The starting design is a 75-residue helical minibinder that lays its second, third and fourth helices against strands and loops of its target, a bacterial MoaD/ThiS family protein.

Target sequence: MKIDVSLKGRFKDVFQVPDPLHVELRDGGNIRDLLNLLCEKNEPGTDIFYNRDMRLKPNVTVTRNGRFIIHLNWLDTSLSDGDNVAVFTLHCGG

Starting binder: MSKRELVEEIIYRFEQIARVLRRKGLEESPRYRDIYEFAENIDENPDFIEDLYDLSLEELEAMVESLKEILKKLQ

Here is the predicted structure of the unmutated complex.
Amino acid sequence: MKIDVSLKGRFKDVFQVPDPLHVELRDGGNIRDLLNLLCEKNEPGTDIFYNRDMRLKPNVTVTRNGRFIIHLNWLDTSLSDGDNVAVFTLHCGG
Amino acid sequence: MSKRELVEEIIYRFEQIARVLRRKGLEESPRYRDIYEFAENIDENPDFIEDLYDLSLEELEAMVESLKEILKKLQ
């Protein structure tokens, strides 16, 4: 299935990819699968999205088609063909 | 609604979520901890506002509705 990914904030600078980035994901994939694929293909490793315990970093939030994944099923939120995923990050400190 | 109004609504709704979470003592709960921390740090991160202006009106409207649903569930 085809997913459009928008990497916002510092992720624009870190990944240096188009907005949106077009990603091919297996059918039945979820947000976790998408984020893991981005880490695999872009060399930063899991540290870009996750803490050591593999939880999403608190300064990162994700929407699927504008809806925050906290309202859905977190990293287990299912994706469908043509979905738009936005990943936001905040810079810590002033 | 204009994009400016939608962006302002999003920021306001995050602020409301943080206030309700503090009032209910839920700011460290597993379900809400991350959105609370995110909401509390927006003021220090004006680049997030610029990121919102990059989104379509349709996306911003969906974000407003998503935040309103979170608030409704908390109340």

Every structure and outcome here comes from computed predictions of the interface; no affinity has been measured.

Binder Phe38 and Phe48 meet target Leu90, while binder Phe48, Leu52, Leu55 and Met63 gather around target Phe88. Binder Phe14, Met63 and Leu67 cover target Phe68. Salt bridges join binder Asp34, Asp54 and Glu69 to target Arg55, Lys12 and Arg67, respectively. All edits are to the binder, and the starting design serves as the current lead until a variant beats it.

The first variant combines p.Pro30Phe, p.Arg33Glu and p.Leu55Lys. Loop residue Pro30 has no steady target contact, Arg33 in helix 2 sits near the like-charged target Arg55, and loop residue Leu55 rests on target Phe88. Predicted affinity falls, and the edits are dropped. Phe30 and Glu33 both engage target Arg55, the glutamate through a salt bridge. Lys55, however, leaves target Phe88 and hydrogen-bonds to target Ser6, close to target Lys8. Exchanging hydrophobic packing for charge repulsion may outweigh the gains.

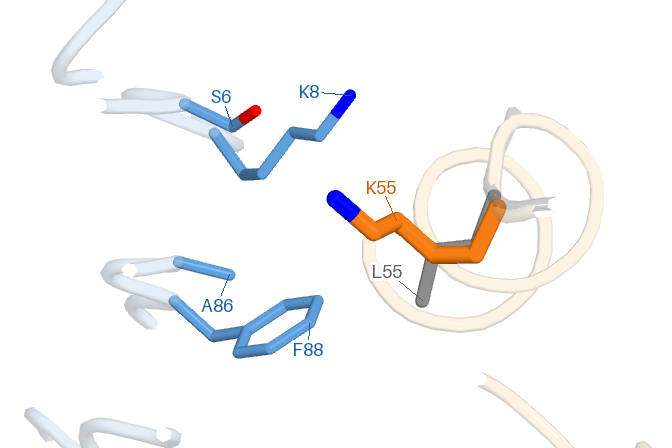
The p.Leu55Lys edit beside target Ser6, Lys8 and Phe88, with the old side chain gray, the new one orange and target residues blue. Dashes in these pictures mark polar contacts in a single prediction; only those that persist from model to model count as bonds in the text.

Next come p.Arg31Leu, at a loop position that grazes target Ile70 and Trp74, and p.Tyr32Trp, at a helix 2 position without a steady partner. The prediction is about level, so the current lead stays. Leu31 settles against target Ile70, Trp32 finds no lasting contact, and binder Asn45 stops packing against target His91. The gain and loss may cancel.

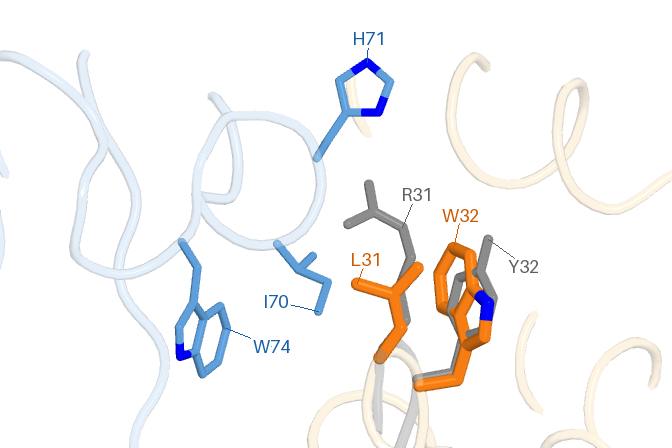
The p.Arg31Leu and p.Tyr32Trp edits with target Ile70, His71 and Trp74.

In helix 4, p.Ala62Ser and p.Ile70Gln replace residues lying against target Gly66 and His71, respectively. This variant comes out far behind in the prediction and is discarded. It cannot be placed reliably on the target, so its contacts are unknown. Both edits put polar groups at nonpolar contacts, where shedding water could be costly.

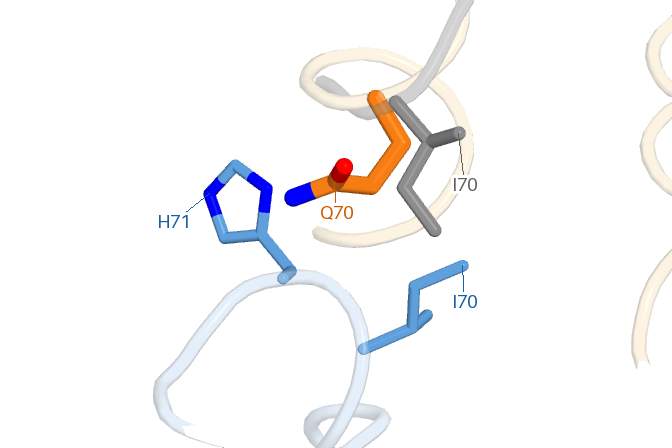
The p.Ile70Gln edit, overlaid on the earlier design's pose, near target Ile70 and His71.

Another variant carries p.Asn41Ser, p.Phe48Tyr and p.Asp51Glu. Asn41 in helix 2 only brushes target Leu90. In helix 3, Phe48 covers target Phe88 and Leu90, while Asp51 contacts target Lys8 and Phe88 and hydrogen-bonds to the backbone of target Gly9. The combination is predicted to destabilize the complex greatly and is set aside. Again, no dependable binding arrangement emerges. An added hydroxyl and a longer acid might disturb the fit of helix 3, but no single edit can be blamed.

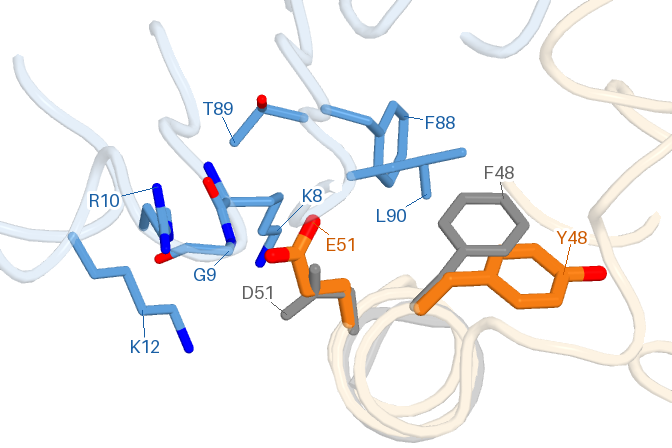
The p.Asp51Glu and p.Phe48Tyr edits, overlaid on the earlier design's pose, with target Lys8, Gly9, Phe88 and Leu90.

The edits p.Phe14Ile and p.Asp34Met alter a helix 1 contact with target Phe68 and the helix 2 salt bridge to target Arg55. Predicted affinity holds roughly steady, and neither is kept. Both original contacts disappear, but Met34 reaches target Val60 and Trp74, and binder Asp54 gains a salt bridge to target Lys8. These new interactions plausibly compensate.

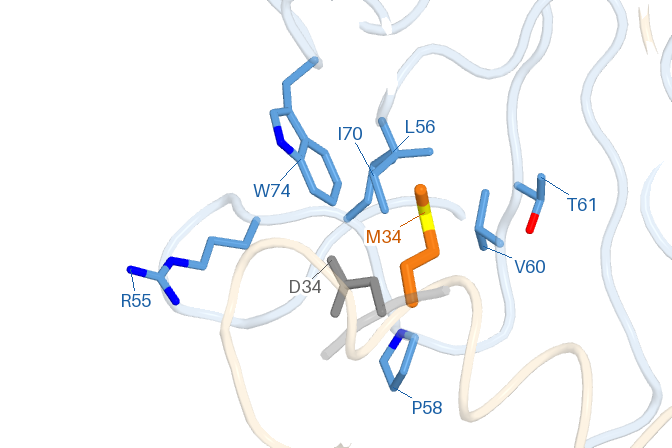
The p.Asp34Met edit among target Arg55, Val60 and Trp74.

Consider now p.Arg31Met with p.Ile35Phe. Arg31 skims target Ile70 and Trp74, and Ile35 in helix 2 leans on target Ile70. The pair is predicted to stabilize the complex, making this variant the current lead. Phe35 spans target Phe68 and Ile70, and Met31 meets target His91. That histidine also gains a hydrogen bond from binder Tyr32 and packing from binder Lys73. A broader aromatic side chain and a flexible nonpolar one probably cover this target loop more fully, although their shares cannot be separated.

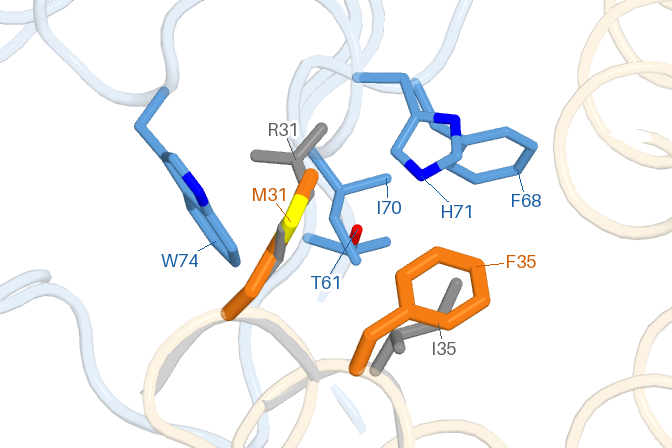
The p.Arg31Met and p.Ile35Phe edits with target Phe68, Ile70 and His71.

Further along helix 2, p.Glu37Trp replaces a residue touching target Pro58, and p.Glu44Gln one that scarcely reaches target Gly93. Predicted affinity rises, and both edits join the current lead. Trp37 lies across target Pro58 and Asn59, whereas Gln44 has no steady contact. Aromatic rings pack well against proline, which suggests an explanation, though removing two negative charges could also matter.

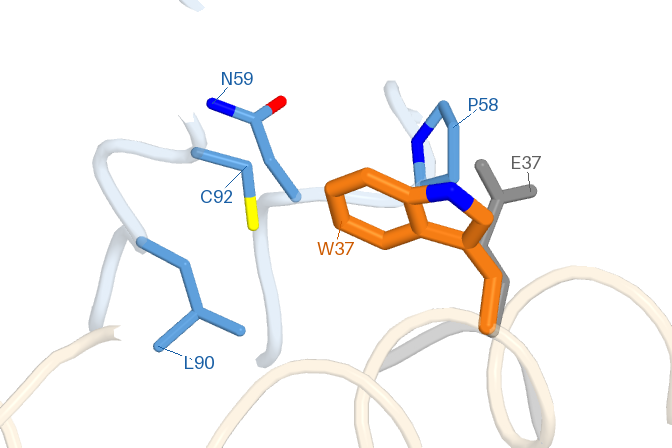
The p.Glu37Trp edit beside target Pro58 and Asn59.

The next variant brings together p.Glu28Asp, p.Asn41Ala and p.Glu59Asn. Loop residue Glu28 has no regular partner, Asn41 lightly touches target Leu90 and Cys92, and Glu59 in helix 4 grazes target Gly66. It comes out about even in the prediction and is not adopted. Binder Asn59 hydrogen-bonds to target Asn84, while Asp28 and Ala41 make little or no contact. Binder Tyr32 loses its packing against target His91, perhaps offsetting the new bond.

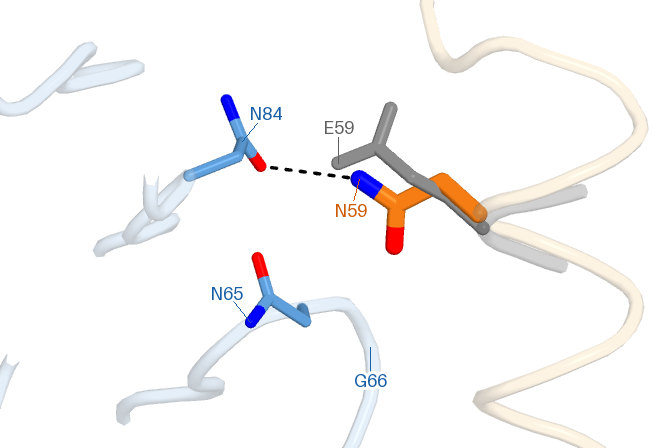
The p.Glu59Asn edit with target Asn65, Gly66 and Asn84.

With p.Phe14Asn and p.Ala62Asp, the residues resting on target Phe68 and Gly66 become polar. Predicted affinity falls steeply, and the current lead stands. Asn14 loses steady contact, Asp62 stays against target Gly66, and binder Tyr32 lets go of target Ile70 and His71. Since an earlier variant tolerated losing the Phe14 contact, a charge pressed against the target backbone is a reasonable suspect. Asparagine at binder position 14 might also unsettle the binder's own packing.

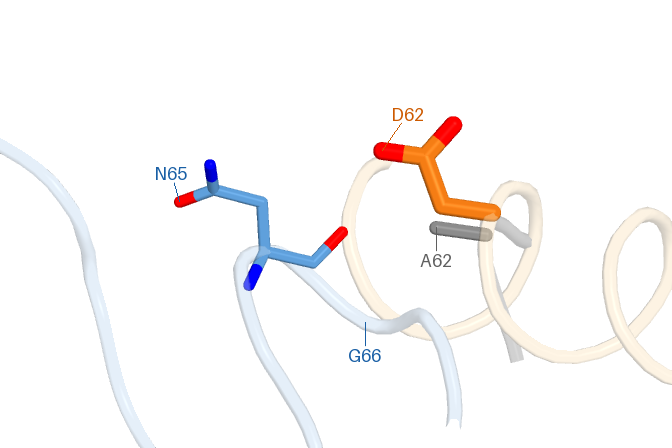
The p.Ala62Asp edit next to target Asn65 and Gly66.

Now take p.Pro30Arg, p.Glu58Lys and p.Glu59Asn. Neither Pro30 in the loop nor Glu58 in helix 4 steadily touches the target, and Glu59 only skims target Gly66. The variant comes out ahead in the prediction and becomes the current lead. Binder Asn59 again bonds to target Asn84, and binder Asn41 now contacts target Gly93 and hydrogen-bonds to the backbone of target Gly94. Arg30 and Lys58 find no steady partners. The Asn59 bond appeared before without a net gain, so the contacts explain this only partly; altered charge or loop flexibility may contribute.

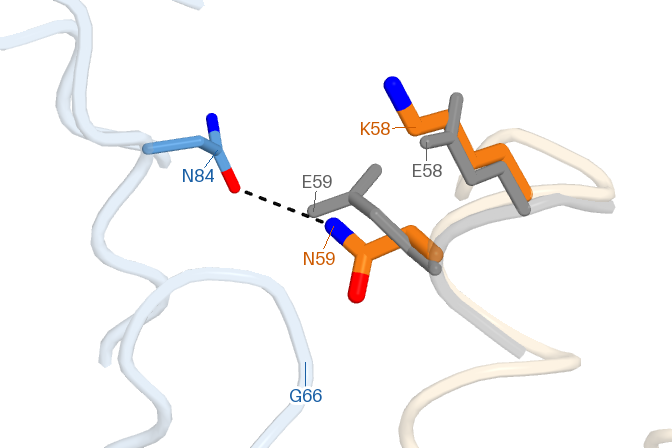
The p.Glu59Asn and p.Glu58Lys edits with target Gly66 and Asn84.

The following pair is p.Trp37Tyr and p.Asn45Asp. Trp37 currently covers target Pro58, Asn59 and Gly93. Loop residue Asn45 packs against target Leu90 and Cys92 and hydrogen-bonds to the target backbone at His91 and Cys92. These edits are predicted to destabilize the complex and are left out. Tyr37 no longer reaches target Gly93, Asp45 keeps target Leu90 and His91 but loses Cys92, and binder Asn41 releases the target's terminal glycines. A looser hold on this C-terminal tail is a likely cause.

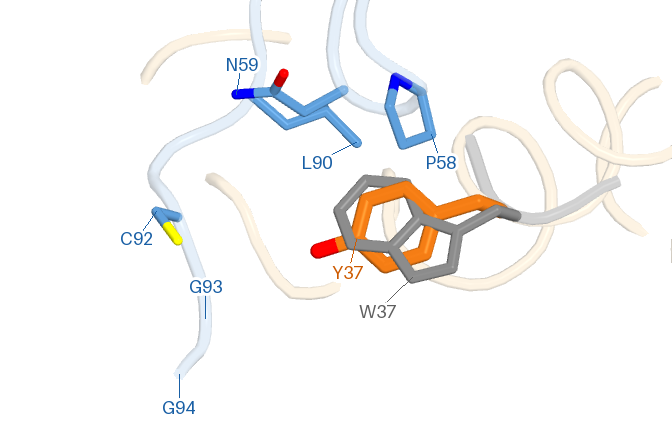
The p.Trp37Tyr edit with target Pro58, Asn59 and Gly93.

In another variant, p.Asn41His changes the residue holding target Gly93 and Gly94, and p.Leu67Trp changes a helix 4 contact with target Phe68. The prediction puts it far behind the current lead, which is retained. His41 merely brushes target Leu90, and binder Trp37 and Asn45 also lose tail contacts. Trp67 still meets target Phe68, but binder Tyr32 loses its hydrogen bond to target His91. Either larger side chain could be disturbing the fit.

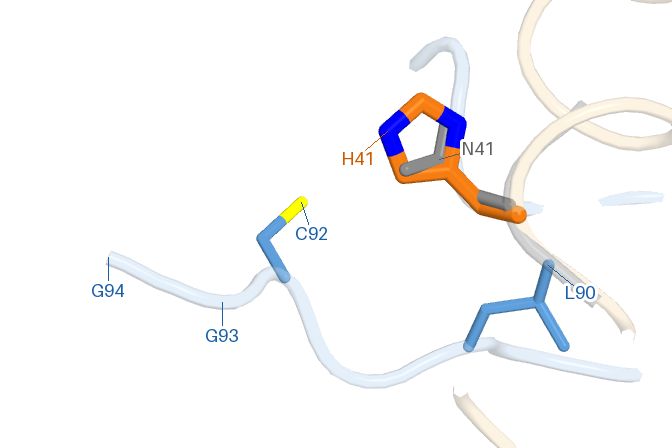
The p.Asn41His edit near target Leu90, Cys92, Gly93 and Gly94.

The edits p.Arg30Met and p.Ile42Leu involve a loop residue with no steady partner and a helix 2 residue just within reach of target Leu90. Predicted affinity falls, so neither is carried forward. Leu42 now packs against target Leu90 and Met30 grazes target Arg55, while binder Ile70 parts from target Ile70. These contacts offer no clear explanation.

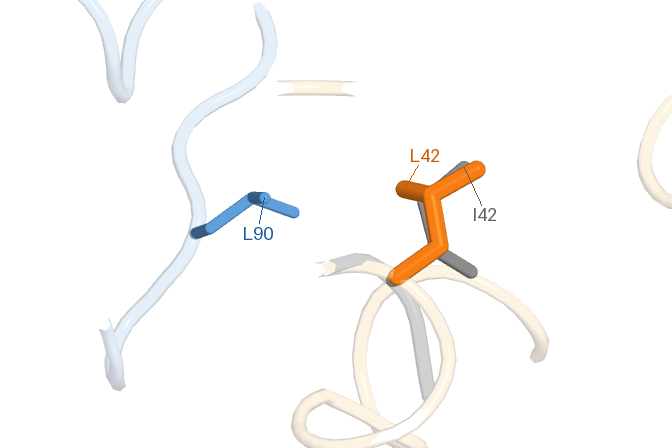
The p.Ile42Leu edit beside target Leu90.

Next, p.Arg30Phe changes the same unengaged loop residue, while p.Phe38Thr replaces the helix 2 ring spread over target Asn59, Val60, Thr61 and Leu90. Together they are predicted to destabilize the complex severely, and both are dropped. Phe30 only skims target Arg55 and Trp74. Thr38 hydrogen-bonds to target Thr61 and retains target Leu90, but its other packing is gone, and binder Trp37 and Asn41 lose contacts too. A small polar side chain probably cannot replace the surface that the ring buries.

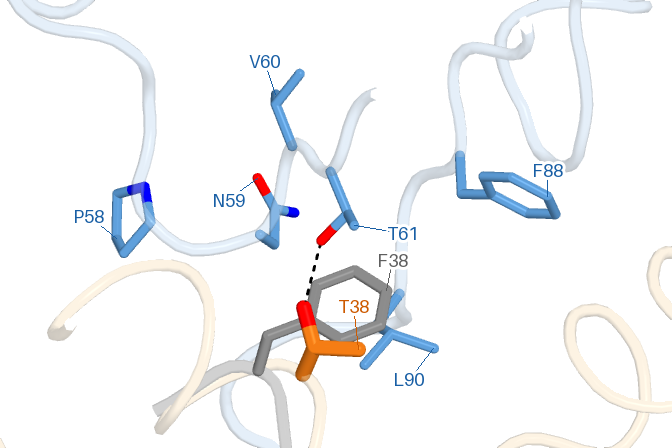
The p.Phe38Thr edit with target Asn59, Val60, Thr61 and Leu90.

The pairing of p.Asn41Ala with p.Phe48Leu alters contacts with target Gly93 and Gly94 and with target Phe88 and Leu90, respectively. Predicted affinity falls sharply, leaving the current lead in place. Ala41 exchanges the glycines for target Leu90, Leu48 keeps only target Phe88, and binder Phe38 loses target Asn59 and Val60. Ala41 was tolerated in an earlier combination, before Asn41 engaged the glycines. The cost here may therefore reflect losing that newer hydrogen bond, the Phe48 ring, or both.

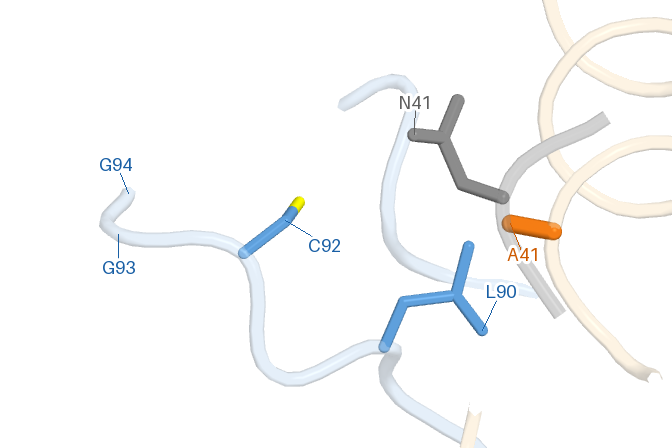
The p.Asn41Ala edit with target Leu90, Gly93 and Gly94.

Near the end of helix 4, p.Glu69Gln and p.Lys73Met change a salt bridge to target Arg67 and a packing contact with target His91. Predicted stability is essentially unchanged, and the edits are not kept. Gln69 only lightly touches those two target residues, while Met73 preserves the histidine contact. Neither charge appears essential, perhaps because surrounding water weakens electrostatic interactions here.

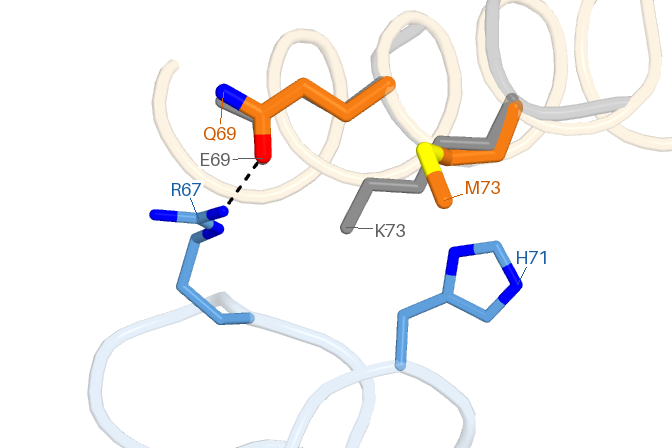
The p.Lys73Met and p.Glu69Gln edits beside target Arg67 and His71.

Back in helix 2, p.Asp34Ser accompanies p.Trp37Leu. Asp34 pairs with target Arg55 and touches target Pro58, and Trp37 spans target Pro58, Asn59 and Gly93. This variant comes out behind in the prediction and is set aside. Both new residues contact only target Pro58, and binder Asn41 and Asn45 lose hydrogen bonds to the tail. The smaller leucine may support the tail less well, and serine, unlike the earlier Met34, adds no packing in exchange for the salt bridge.

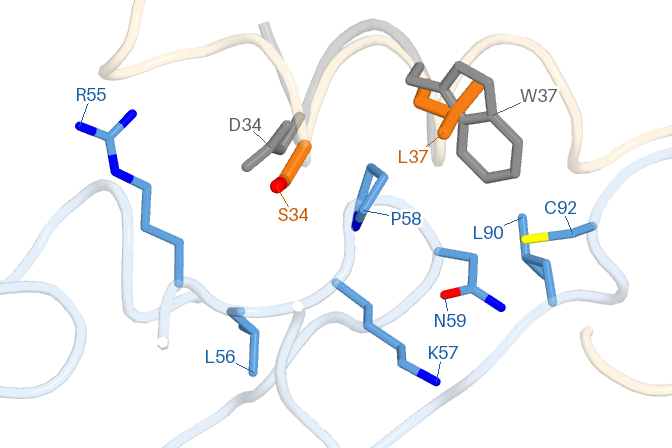
The p.Trp37Leu and p.Asp34Ser edits with target Arg55, Pro58 and Asn59.

The best design overall is thus the current lead, carrying p.Pro30Arg, p.Arg31Met, p.Ile35Phe, p.Glu37Trp, p.Glu44Gln, p.Glu58Lys and p.Glu59Asn. It comes out far ahead of the start in the prediction, with a confidently modelled interface.

Final binder: MSKRELVEEIIYRFEQIARVLRRKGLEESRMYRDFYWFAENIDQNPDFIEDLYDLSLKNLEAMVESLKEILKKLQ

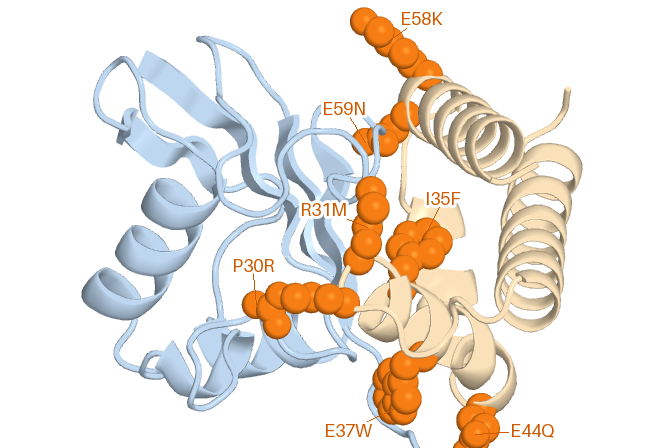
The whole final complex, with the target pale blue, the binder pale orange and side chains that differ from the start as orange spheres.

Against this target, the predictions favor broad aromatic packing: binder Phe35 over target Phe68 and Ile70, binder Trp37 over target Pro58, and binder Phe38 and Phe48 over the target's strands and Leu90. They favor neutral amides at binder positions 41 and 45, where asparagines hydrogen-bond to the backbone of the target's tail. In helix 4, the preferred design keeps small Ala62 and nonpolar Met63, Leu67 and Ile70 against the target loop running from Gly66 to His71. The charges at binder positions 69 and 73 appear replaceable.

The predictions disfavor variants that shrink the aromatics at binder positions 37, 38 or 48, add bulk at 41 and 67, put polar groups at 62 and 70, or bring a lysine at 55 close to target Lys8. Because the edits came in groups, each preference is an inference, but together they point to well-covered hydrophobic patches and a target tail held by hydrogen bonds.